# Tuning an antibody against a PASTA domain

The surface this antibody covered was mostly beta strand, with a short loop running through it. Acidic side chains and arginines lay close together there, beside a nonpolar patch of tryptophan and isoleucine. The target was a PASTA domain-containing protein from Streptosporangiaceae, and the binder was an antibody Fv. Every structure and every change in binding described here came from computation, not measurement.

Target sequence: MGSALDRDNVHAFVCEVVEWVVDRIRHAERLPRRSRHVRLPDLTGLPVPEARLRAMEAGVTLTLVRTQPNPPPVPGMVIEQSPDPERRVRRDSAVTVWLRF

Starting antibody: VH: EVQLVESGPSLVKPSQTLSLTCSVTGDSITNYRWNWIRKFPGNKLEFMGYILEDGIAIYKPSLKSRISITRDTSKNQYFLQLNSVTAEDTATYYCARPKGKNKGGRRILAYWGQGTSVTVSS VL: DIQMTQTTSSLSASLGDGITISCRASQDITDYLNWYQQKPDGTVKLLIYYADKLQSGVPSRFSGSGSGTDYSLTISNLEQEDIATYFCQQDMALFFTFGGGTKLEIK

The two are predicted to dock like this:
């Protein structure tokens, strides 16, 4: 036997869902993305575990670049950073750090 | 007074390695980030890379596959090697030291050598 | 890379004049902009750093201005020793870049 839903009810429901989704997208584009810049911490001179903690607290992610092929089993130290400390970047941006061991 | 002097061959054949020396007086090369810059015909300046206080070098990505920057702290010299050169590497090469060690002055090039002209030609 | 543009490659002026050299960045560099002078003999000298700070030993007739993407070097009361090529440099990014230079000649 057929469904309890008829064609007019399904069409109206789909239209409401589409309109709701379009409205959510419009609100998301207007809301806090522009105000979600963060100020970069100074990570130079920190060992990797501390640099990761500071980056997490600031709302950014790290990309690590090793400068030595076979590093010893010690935490790497940050020797250079890009972008520079105190720059404003979008939340969740990647910050590149170069490591010495 | 800090002085930087570039030296090396003025003519290099294509596919060979360009090797230059920067001799530094008036400061220790372990105190700053020491740069190599080149100026092409037509006045285009290009940052090539630098060597950090602890001897680790960082390179412009487009050059990374064929550049090496090293140093000899006992002679207070640092070096540029550029492999597999072509005519496009014809330029005047400069060594340069920054104004300071901190984030506010470490990319401001306060001291430059006179430059050395290198032609890559058969 | 952040591109630096000096649209004027050559400039001619008379002794005693004032001139302005422009530099534009491809994105906001937040005053991380330096000016250099290269004399005909090849000597390179830092003039201005952080957009408007005068380097020690540089005459006060040199000044820098601008913000965002647009910056200028002004030289007042031109002297013979000011014959040179002038370069801007952004130092916001680790891989810093230079403008194409503006050659100043005295007519």
């Amino acid at each position: 036997m057929g469904s309890a839903l008829d064609r007019d009810n399904v069409h109206a429901f789909v239209c409401e869902v589409v309109e709701w989704v379009v409205d959510r997208i419009r609100h998301a584009e207007r809301l806090p993305r522009r105000s979600r810049h963060v100020r970069l911490p100074d990570l130079t001179g920190l060992p990797v575990p501390e640099a990761r903690l500071r980056a997490m607290e600031a709302g950014v992610t790290l990309t690590l670049v090793r400068t030595q092929p076979n590093p010893p089993p010690v935490p790497g130290m940050v020797i250079e950073q890009s972008p520079d400390p105190e720059r404003r970047v979008r939340r969740d941006s990647a910050v590149t750090v170069w490591l010495r061991f | 007074e800090v002085q930087l002097v570039e030296s090396g061959p003025s003519l290099v054949k294509p596919s060979q390695t360009l090797s230059l020396t920067c001799s530094v007086t008036g400061d220790s090369i372990t105190n700053y980030r020491w740069n190599w810059i080149r100026k092409f015909p037509g006045n285009k300046l290009e940052f090539m890379g630098y060597i950090l206080e602890d001897g680790i070098a960082i390179y412009k990505p487009s050059l990374k596959s064929r550049i090496s920057i090293t140093r000899d702290t006992s002679k207070n010299q640092y070096f540029l090697q550029l492999n597999s050169v072509t005519a496009e590497d014809t330029a005047t090469y400069y060594c340069a030291r920054p104004k300071g060690k901190n984030k506010g002055g470490r990319r401001i090039l306060a001291y430059w050598g006179q430059g050395t002209s290198v032609t890559v030609s058969s | 890379d952040i591109q630096m543009t000096q649209t004027t490659s050559s400039l001619s002026a008379s002794l005693g004049d004032g001139i302005t050299i422009s530099c534009r960045a491809s994105q906001d560099i937040t005053d991380y902009l330096n000016w250099y002078q290269q004399k005909p003999d090849g000597t390179v000298k830092l003039l201005i750093y952080y957009a408007d700070k005068l380097q020690s030993g540089v005459p006060s007739r040199f000044s820098g201005s601008g913000s965002g993407t647009d910056y200028s070097l002004t030289i007042s009361n031109l002297e013979q020793e000011d014959i040179a090529t002038y370069f801007c440099q952004q130092d916001m990014a680790l891989f810093f870049t230079f403008g194409g230079g503006t050659k100043l000649e005295i007519k």

Antibody residues are marked heavy or light and numbered sequentially along each chain; the rest belong to the target. At the start, heavy R33, Y50, R106 and R107 converged on target E80, while CDR-H2 lay across target I79, W98 and R100. The light chain rested against target R87, E80 and W98. Each mutant was built from the current lead, the best design up to that point, and compared with it.

## Light M92Q

I'd call light M92Q neutral for predicted binding. The CDR-L3 methionine had only grazed target R87, and glutamine brushed S82, P83, R87 and V89 without settling against any of them. Heavy K103 picked up a contact with target D42, but the starting design remained the current lead.

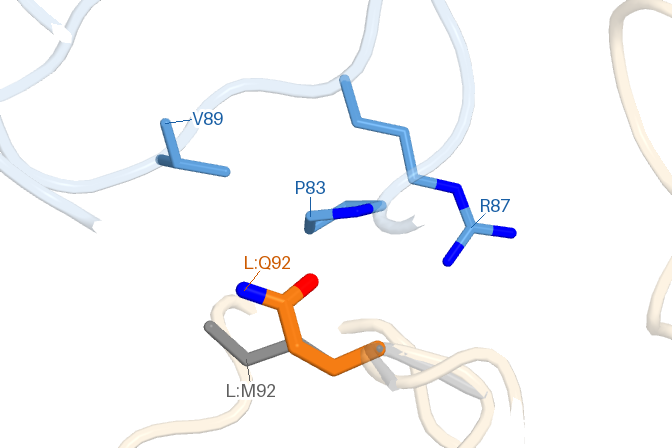
Light M92Q near target P83, R87 and V89, with the old binder laid onto the new pose, the old side chain gray, the new one orange and target residues blue. Throughout, dashed lines are the polar contacts of just the one model drawn; the description keeps to bonds found in a majority of the models.

## Light T30Y and light M92Q

As a result of light T30Y and M92Q, predicted affinity rose sharply. The CDR-L1 threonine had made no lasting contact, whereas tyrosine reached target R88 and V89. Light Q92 now sat against target P83 and hydrogen-bonded to the R88 backbone, while heavy I58 left target E80. Since glutamine alone had been neutral, tyrosine probably made the difference, directly or by helping it settle. This mutant became the current lead.

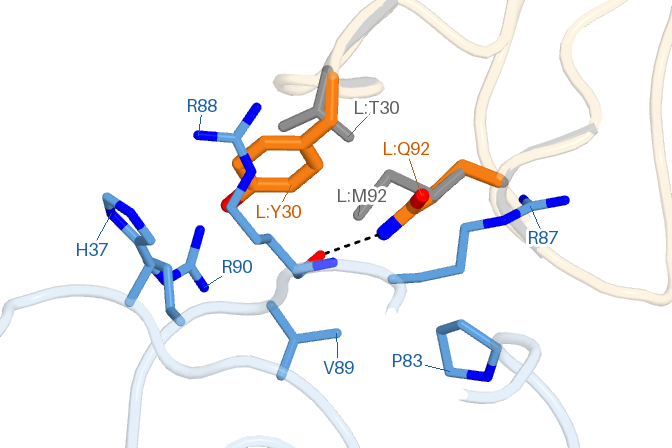
Light T30Y and M92Q among target H37, P83 and R87 to R90, with the old binder laid onto the new pose.

## Light D91T

Given light D91T, the model expected diminished binding. Threonine kept this CDR-L3 position's backbone hydrogen bond to target R87 but gave up the aspartate's salt bridge, suggesting that the negative charge mattered. The aspartate stayed.

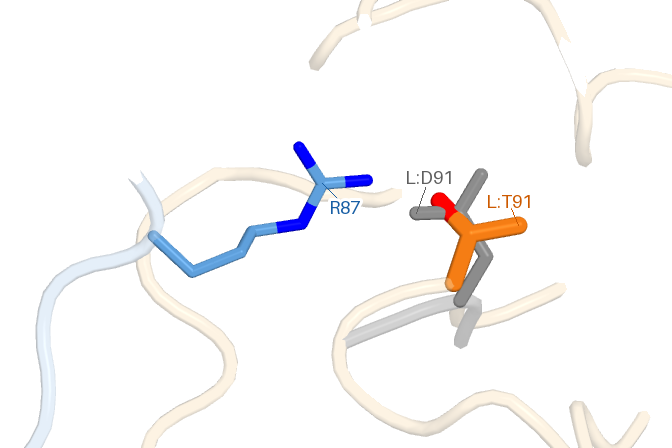
Light D91T beside target R87.

## Heavy D54P

I'd call heavy D54P a draw for predicted binding. In CDR-H2, proline traded a salt bridge with target R100 for packing against it. Heavy R106 gained contact with target D84, while heavy K103 left P85 and light Y30 left V89. Either the bridge contributed little or these changes offset each other. The mutation was not kept.

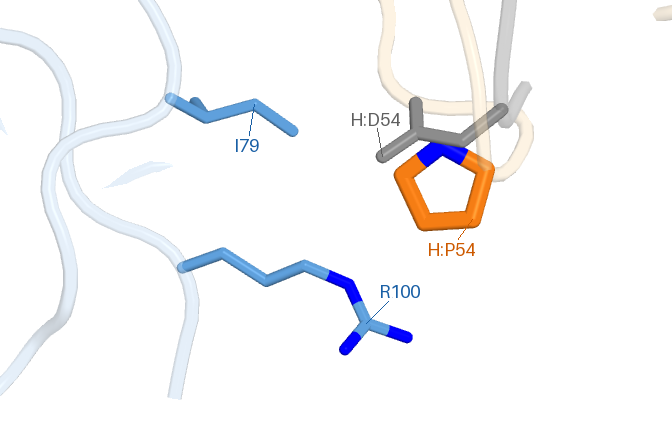
Heavy D54P near target I79 and R100.

## Heavy R107Q

As a result of heavy R107Q, predicted affinity was lost. This CDR-H3 arginine had formed salt bridges with target E80 and D84, but glutamine merely skimmed D84 and R87. Light Y32 also lost a hydrogen bond to target R87. An uncharged side chain seemed a poor partner for this acidic spot, and the current lead stood.

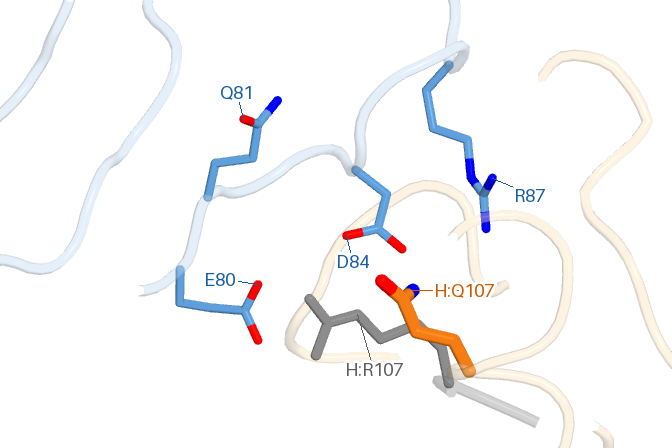
Heavy R107Q among target E80, Q81, D84 and R87.

## Heavy I58Y

Given heavy I58Y, the model expected much weaker binding. The CDR-H2 isoleucine had rested against target W98. Tyrosine may have been too bulky there, but the mutant could not be placed reliably on the target, so its contacts offered no explanation. Isoleucine stayed.

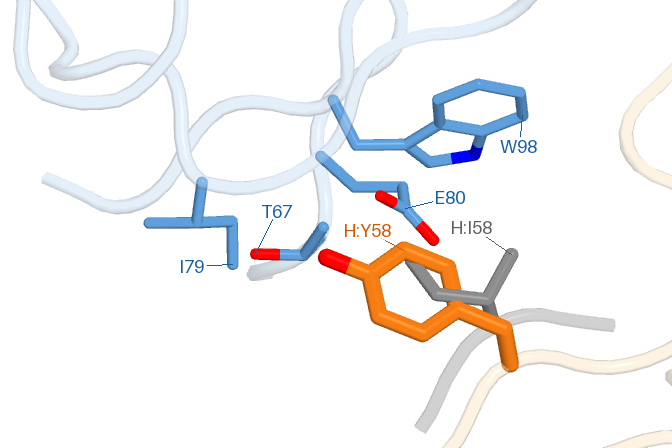
Heavy I58Y with target T67, I79, E80 and W98.

## Heavy L52F

I'd call heavy L52F a winner for predicted binding. In the current lead, this CDR-H2 leucine had only just reached target I79 and E80. Phenylalanine packed against I79, probably because its broad ring covered the nonpolar side chain better. The mutation was carried forward.

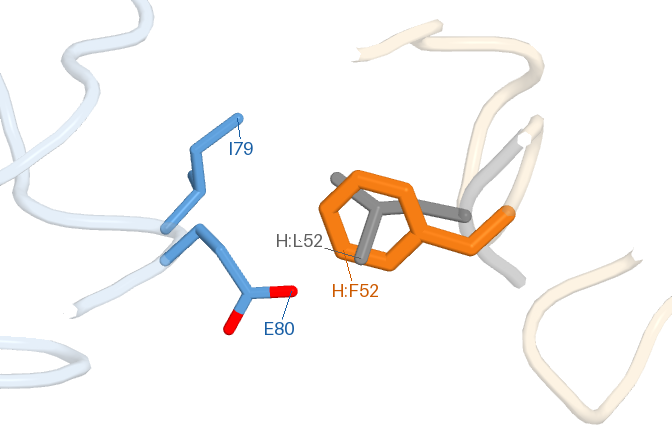
Heavy L52F beside target I79 and E80.

## Heavy R107K and light Y30F

As a result of heavy R107K and light Y30F, predicted affinity fell steeply. Lysine kept the salt bridge to target D84, lost the links to E80 and the Q81 backbone, and sat near the like charge of R87. Phenylalanine still lay against target H37 and R88 but lacked the hydrogen bond that tyrosine by now made to H37. Light Y32 lost its bond to target R87 too. Both mutations could have contributed, and neither was kept.

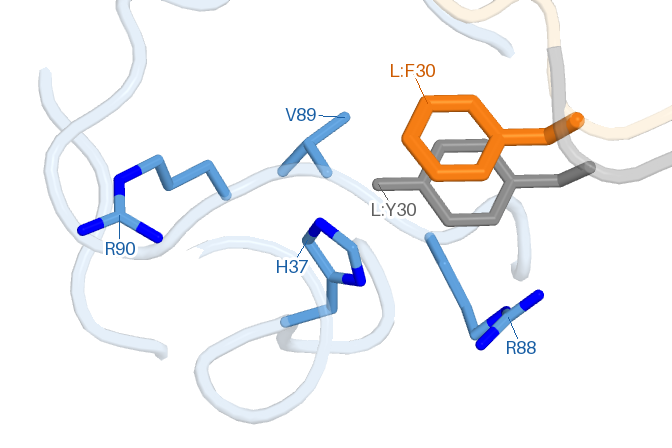
Light Y30F near target H37, R88, V89 and R90.

## Light Y30F

Given light Y30F alone, the model expected weaker binding. The ring still packed against target H37 and R88, but the hydrogen bond to H37 disappeared, as did heavy K103's salt bridge with target E86. The hydroxyl therefore looked useful, and tyrosine stayed. The milder loss also suggested that heavy R107K had added to the previous mutant's decline.

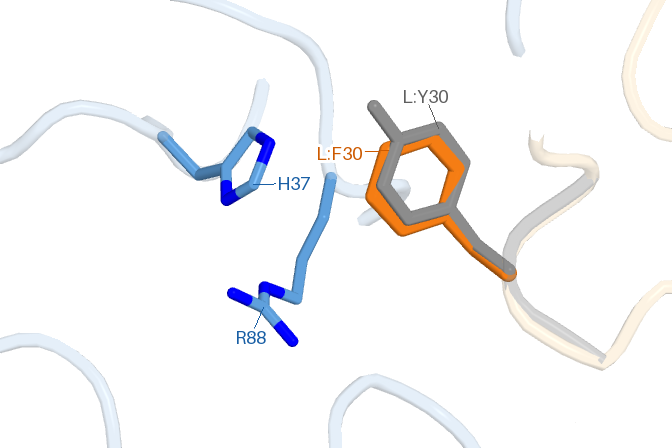
Light Y30F against target H37 and R88, with the old binder laid onto the new pose.

## Heavy R107G

I'd call heavy R107G a big loser for predicted binding. Removing the side chain erased its salt bridges to target E80 and D84 and its hydrogen bond to the Q81 backbone. Heavy K103 gained contact with target D84 but lost its bridge to E86. Glycine may also have loosened the loop. The current lead was unchanged.

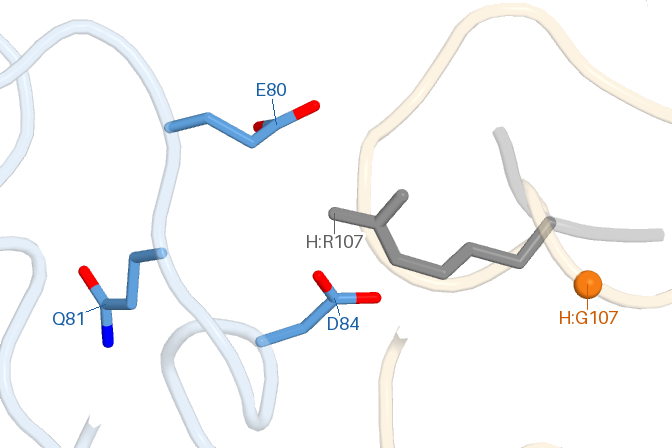
Heavy R107G near target E80, Q81 and D84.

## Heavy I56Y and heavy I58V

As a result of heavy I56Y and I58V, much of the predicted affinity was lost. Heavy I56 had nestled among target T67, I79 and R100, with heavy I58 against W98. No dependable pose emerged for the mutant. Enlarging one side chain while shortening the other may have spoiled the fit, but their effects could not be separated. Both were dropped.

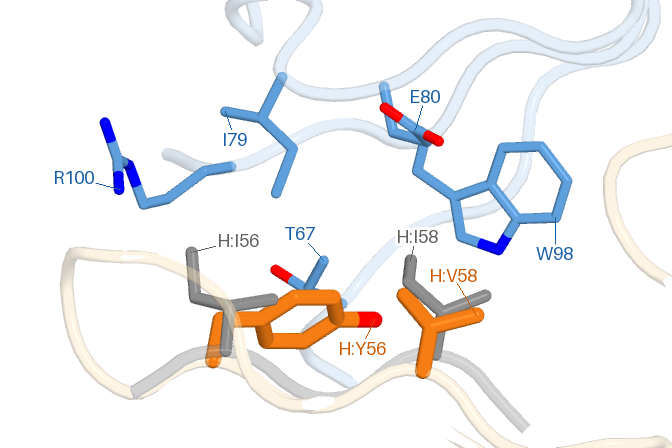
Heavy I56Y and I58V with target T67, I79, E80, W98 and R100.

## Light L94Q

Given light L94Q, the model expected greatly diminished binding. The CDR-L3 leucine had packed against target E80, S82 and W98. Glutamine retained the backbone hydrogen bond to S82 but packed only against W98, while heavy I58 regained contact with E80. The site seemed to prefer a branched, nonpolar side chain, and leucine stayed.

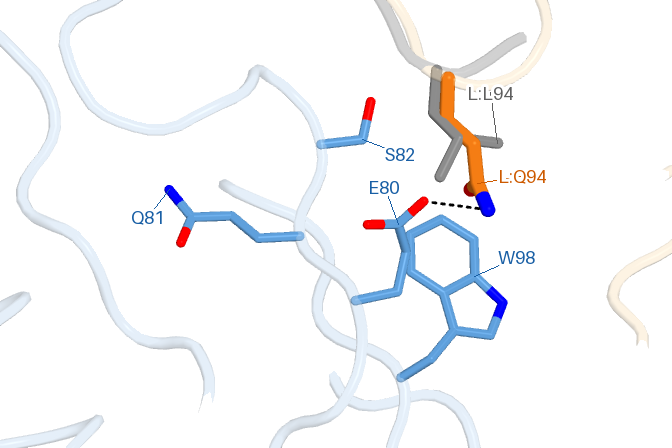
Light L94Q among target E80, Q81, S82 and W98.

## Heavy F52L and light Y30S

I'd call heavy F52L with light Y30S a major setback for predicted binding. Leucine still lay against target I79, but serine lost tyrosine's hold on H37 and R88. Hydrogen bonds from light Y32 to target R87 and light Q92 to the R88 backbone also vanished, although heavy Y50 and I58 gained packing on E80. Earlier mutants had favored both rings, so both removals probably hurt. Neither was carried forward.

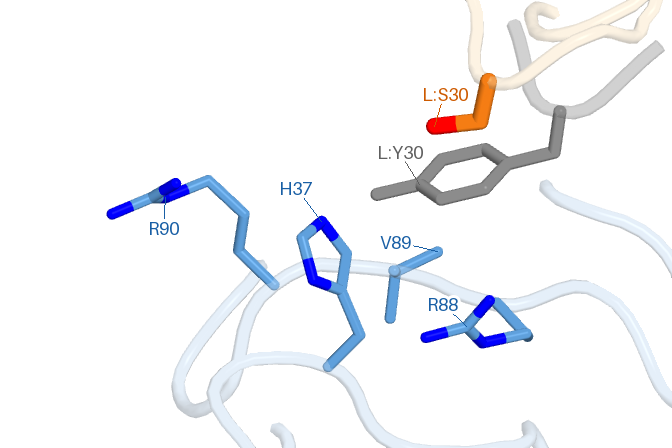
Light Y30S near target H37, R88, V89 and R90.

## Heavy R107T and light Y32D

As a result of heavy R107T and light Y32D, predicted affinity dropped sharply. The arginine had tied together target E80, Q81 and D84, while the CDR-L1 tyrosine had packed against R87 and hydrogen-bonded to it. The mutant's pose was too uncertain to interpret. The loss fitted the other heavy R107 replacements, leaving the effect of light Y32D unknown. The current lead stood.

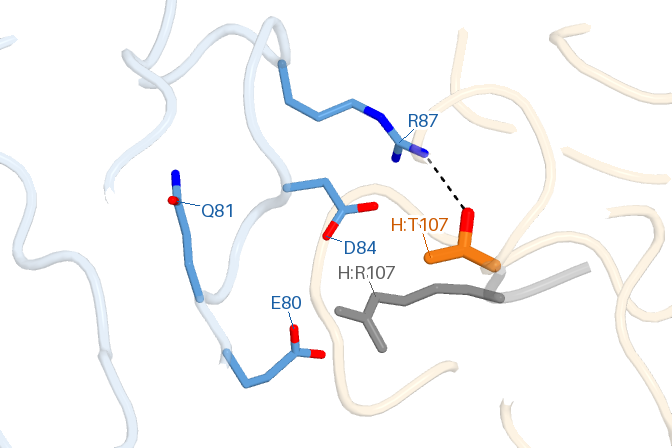
Heavy R107T with target E80, Q81, D84 and R87.

## Light F95P

Given light F95P, the model expected greatly improved binding. Phenylalanine had leaned on target W98, yet proline made no persistent target contact. Heavy I58 gained packing on target E80, and light Q92 gained a backbone hydrogen bond to R87. Meanwhile, heavy R106 and light L94 let go of E80, and light Y32 lost its hydrogen bond to R87.

These exchanges did not readily explain so large a gain. Proline restricts the backbone and is common here in kappa light chains, so it may have held CDR-L3 in a suitable shape. This mutant became the current lead.

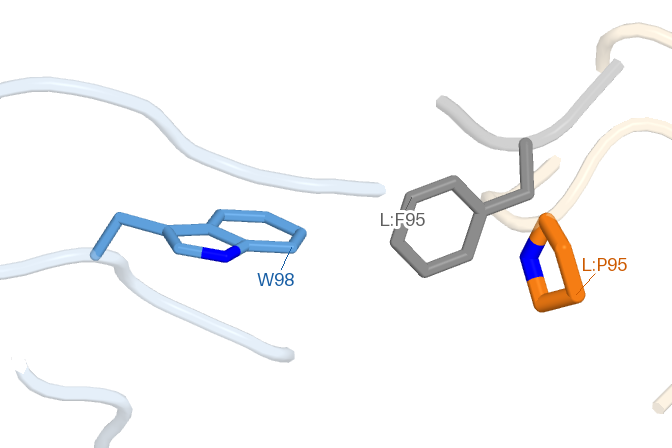
Light F95P near target W98.

## Light L94R

I'd call light L94R a loser for predicted binding, and by a wide margin. Arginine preserved leucine's contacts with target S82 and W98 and even added a salt bridge to E80, though heavy R106 lost its bridge to D84. As with glutamine, the cost of tucking a polar group into this site may have outweighed what it offered. Leucine was retained.

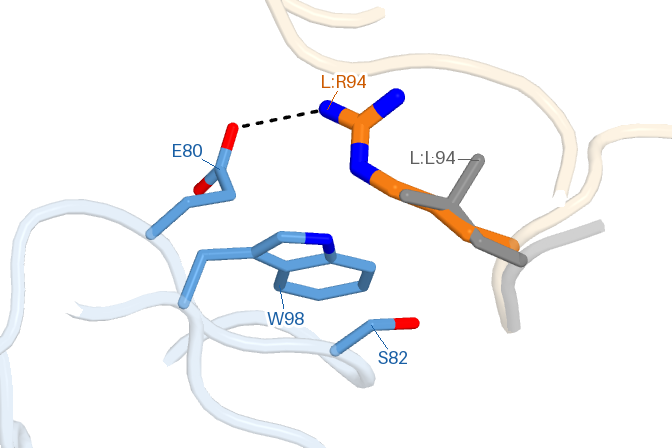
Light L94R among target E80, S82 and W98.

## Heavy Y50A and heavy I58G

As a result of heavy Y50A and I58G, predicted affinity plunged. Alanine could not replace tyrosine's hydrogen bond to target E80, and glycine scarcely reached W98, where isoleucine had packed against both residues. Heavy K64 in the framework lost its hydrogen bond to the target R66 backbone, and heavy K103 lost its bridge to E86. Together the truncations probably hollowed out the CDR-H2 surface, and the pair was discarded.

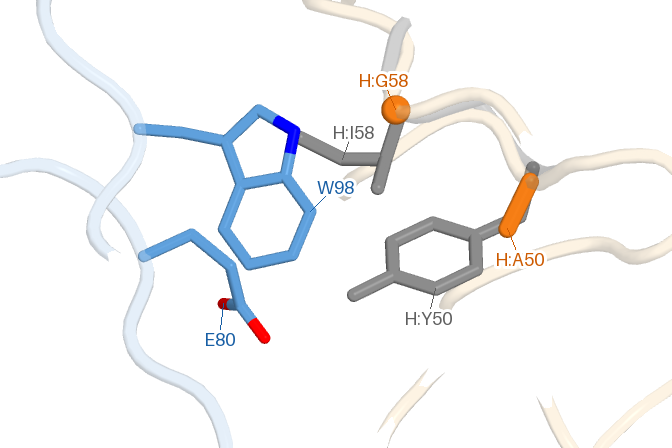
Heavy Y50A and I58G near target E80 and W98.

## What this target wants from a binder

The best design combined heavy L52F with light T30Y, M92Q and F95P. It was predicted to bind far better than the starting antibody, with a confidently modelled interface.

Final antibody: VH: EVQLVESGPSLVKPSQTLSLTCSVTGDSITNYRWNWIRKFPGNKLEFMGYIFEDGIAIYKPSLKSRISITRDTSKNQYFLQLNSVTAEDTATYYCARPKGKNKGGRRILAYWGQGTSVTVSS VL: DIQMTQTTSSLSASLGDGITISCRASQDIYDYLNWYQQKPDGTVKLLIYYADKLQSGVPSRFSGSGSGTDYSLTISNLEQEDIATYFCQQDQALPFTFGGGTKLEIK

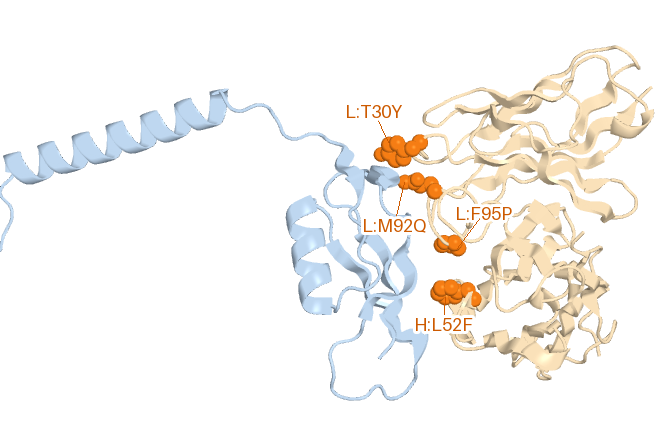
The whole final complex, with the target pale blue, the binder pale orange and side chains that differ from the start as orange spheres.

The predictions favored matching the target's charges at particular places. Heavy 107 needed arginine, whose broad charged tip spanned target E80, D84 and the Q81 backbone. Light 91 did better with aspartate than threonine opposite target R87. Heavy R33 and Y50 also held target E80, though neither was tested alone, whereas heavy D54's salt bridge appeared replaceable.

Around those charges, the predictions favored phenylalanine at heavy 52 against target I79, leucine at light 94 against S82 and W98, and keeping the isoleucines at heavy 56 and 58. Light 30 did best with tyrosine, offering a ring to target R88 and a hydroxyl to H37, accompanied by glutamine at light 92. Light 95 favored proline, possibly for loop shape.

The changes to avoid, according to the predictions, were replacing heavy R107, putting polar side chains at light 94, and resizing heavy 58, alone or with its neighbors. An added salt bridge did not guarantee better predicted binding, and a helpful residue did not always have to touch the target.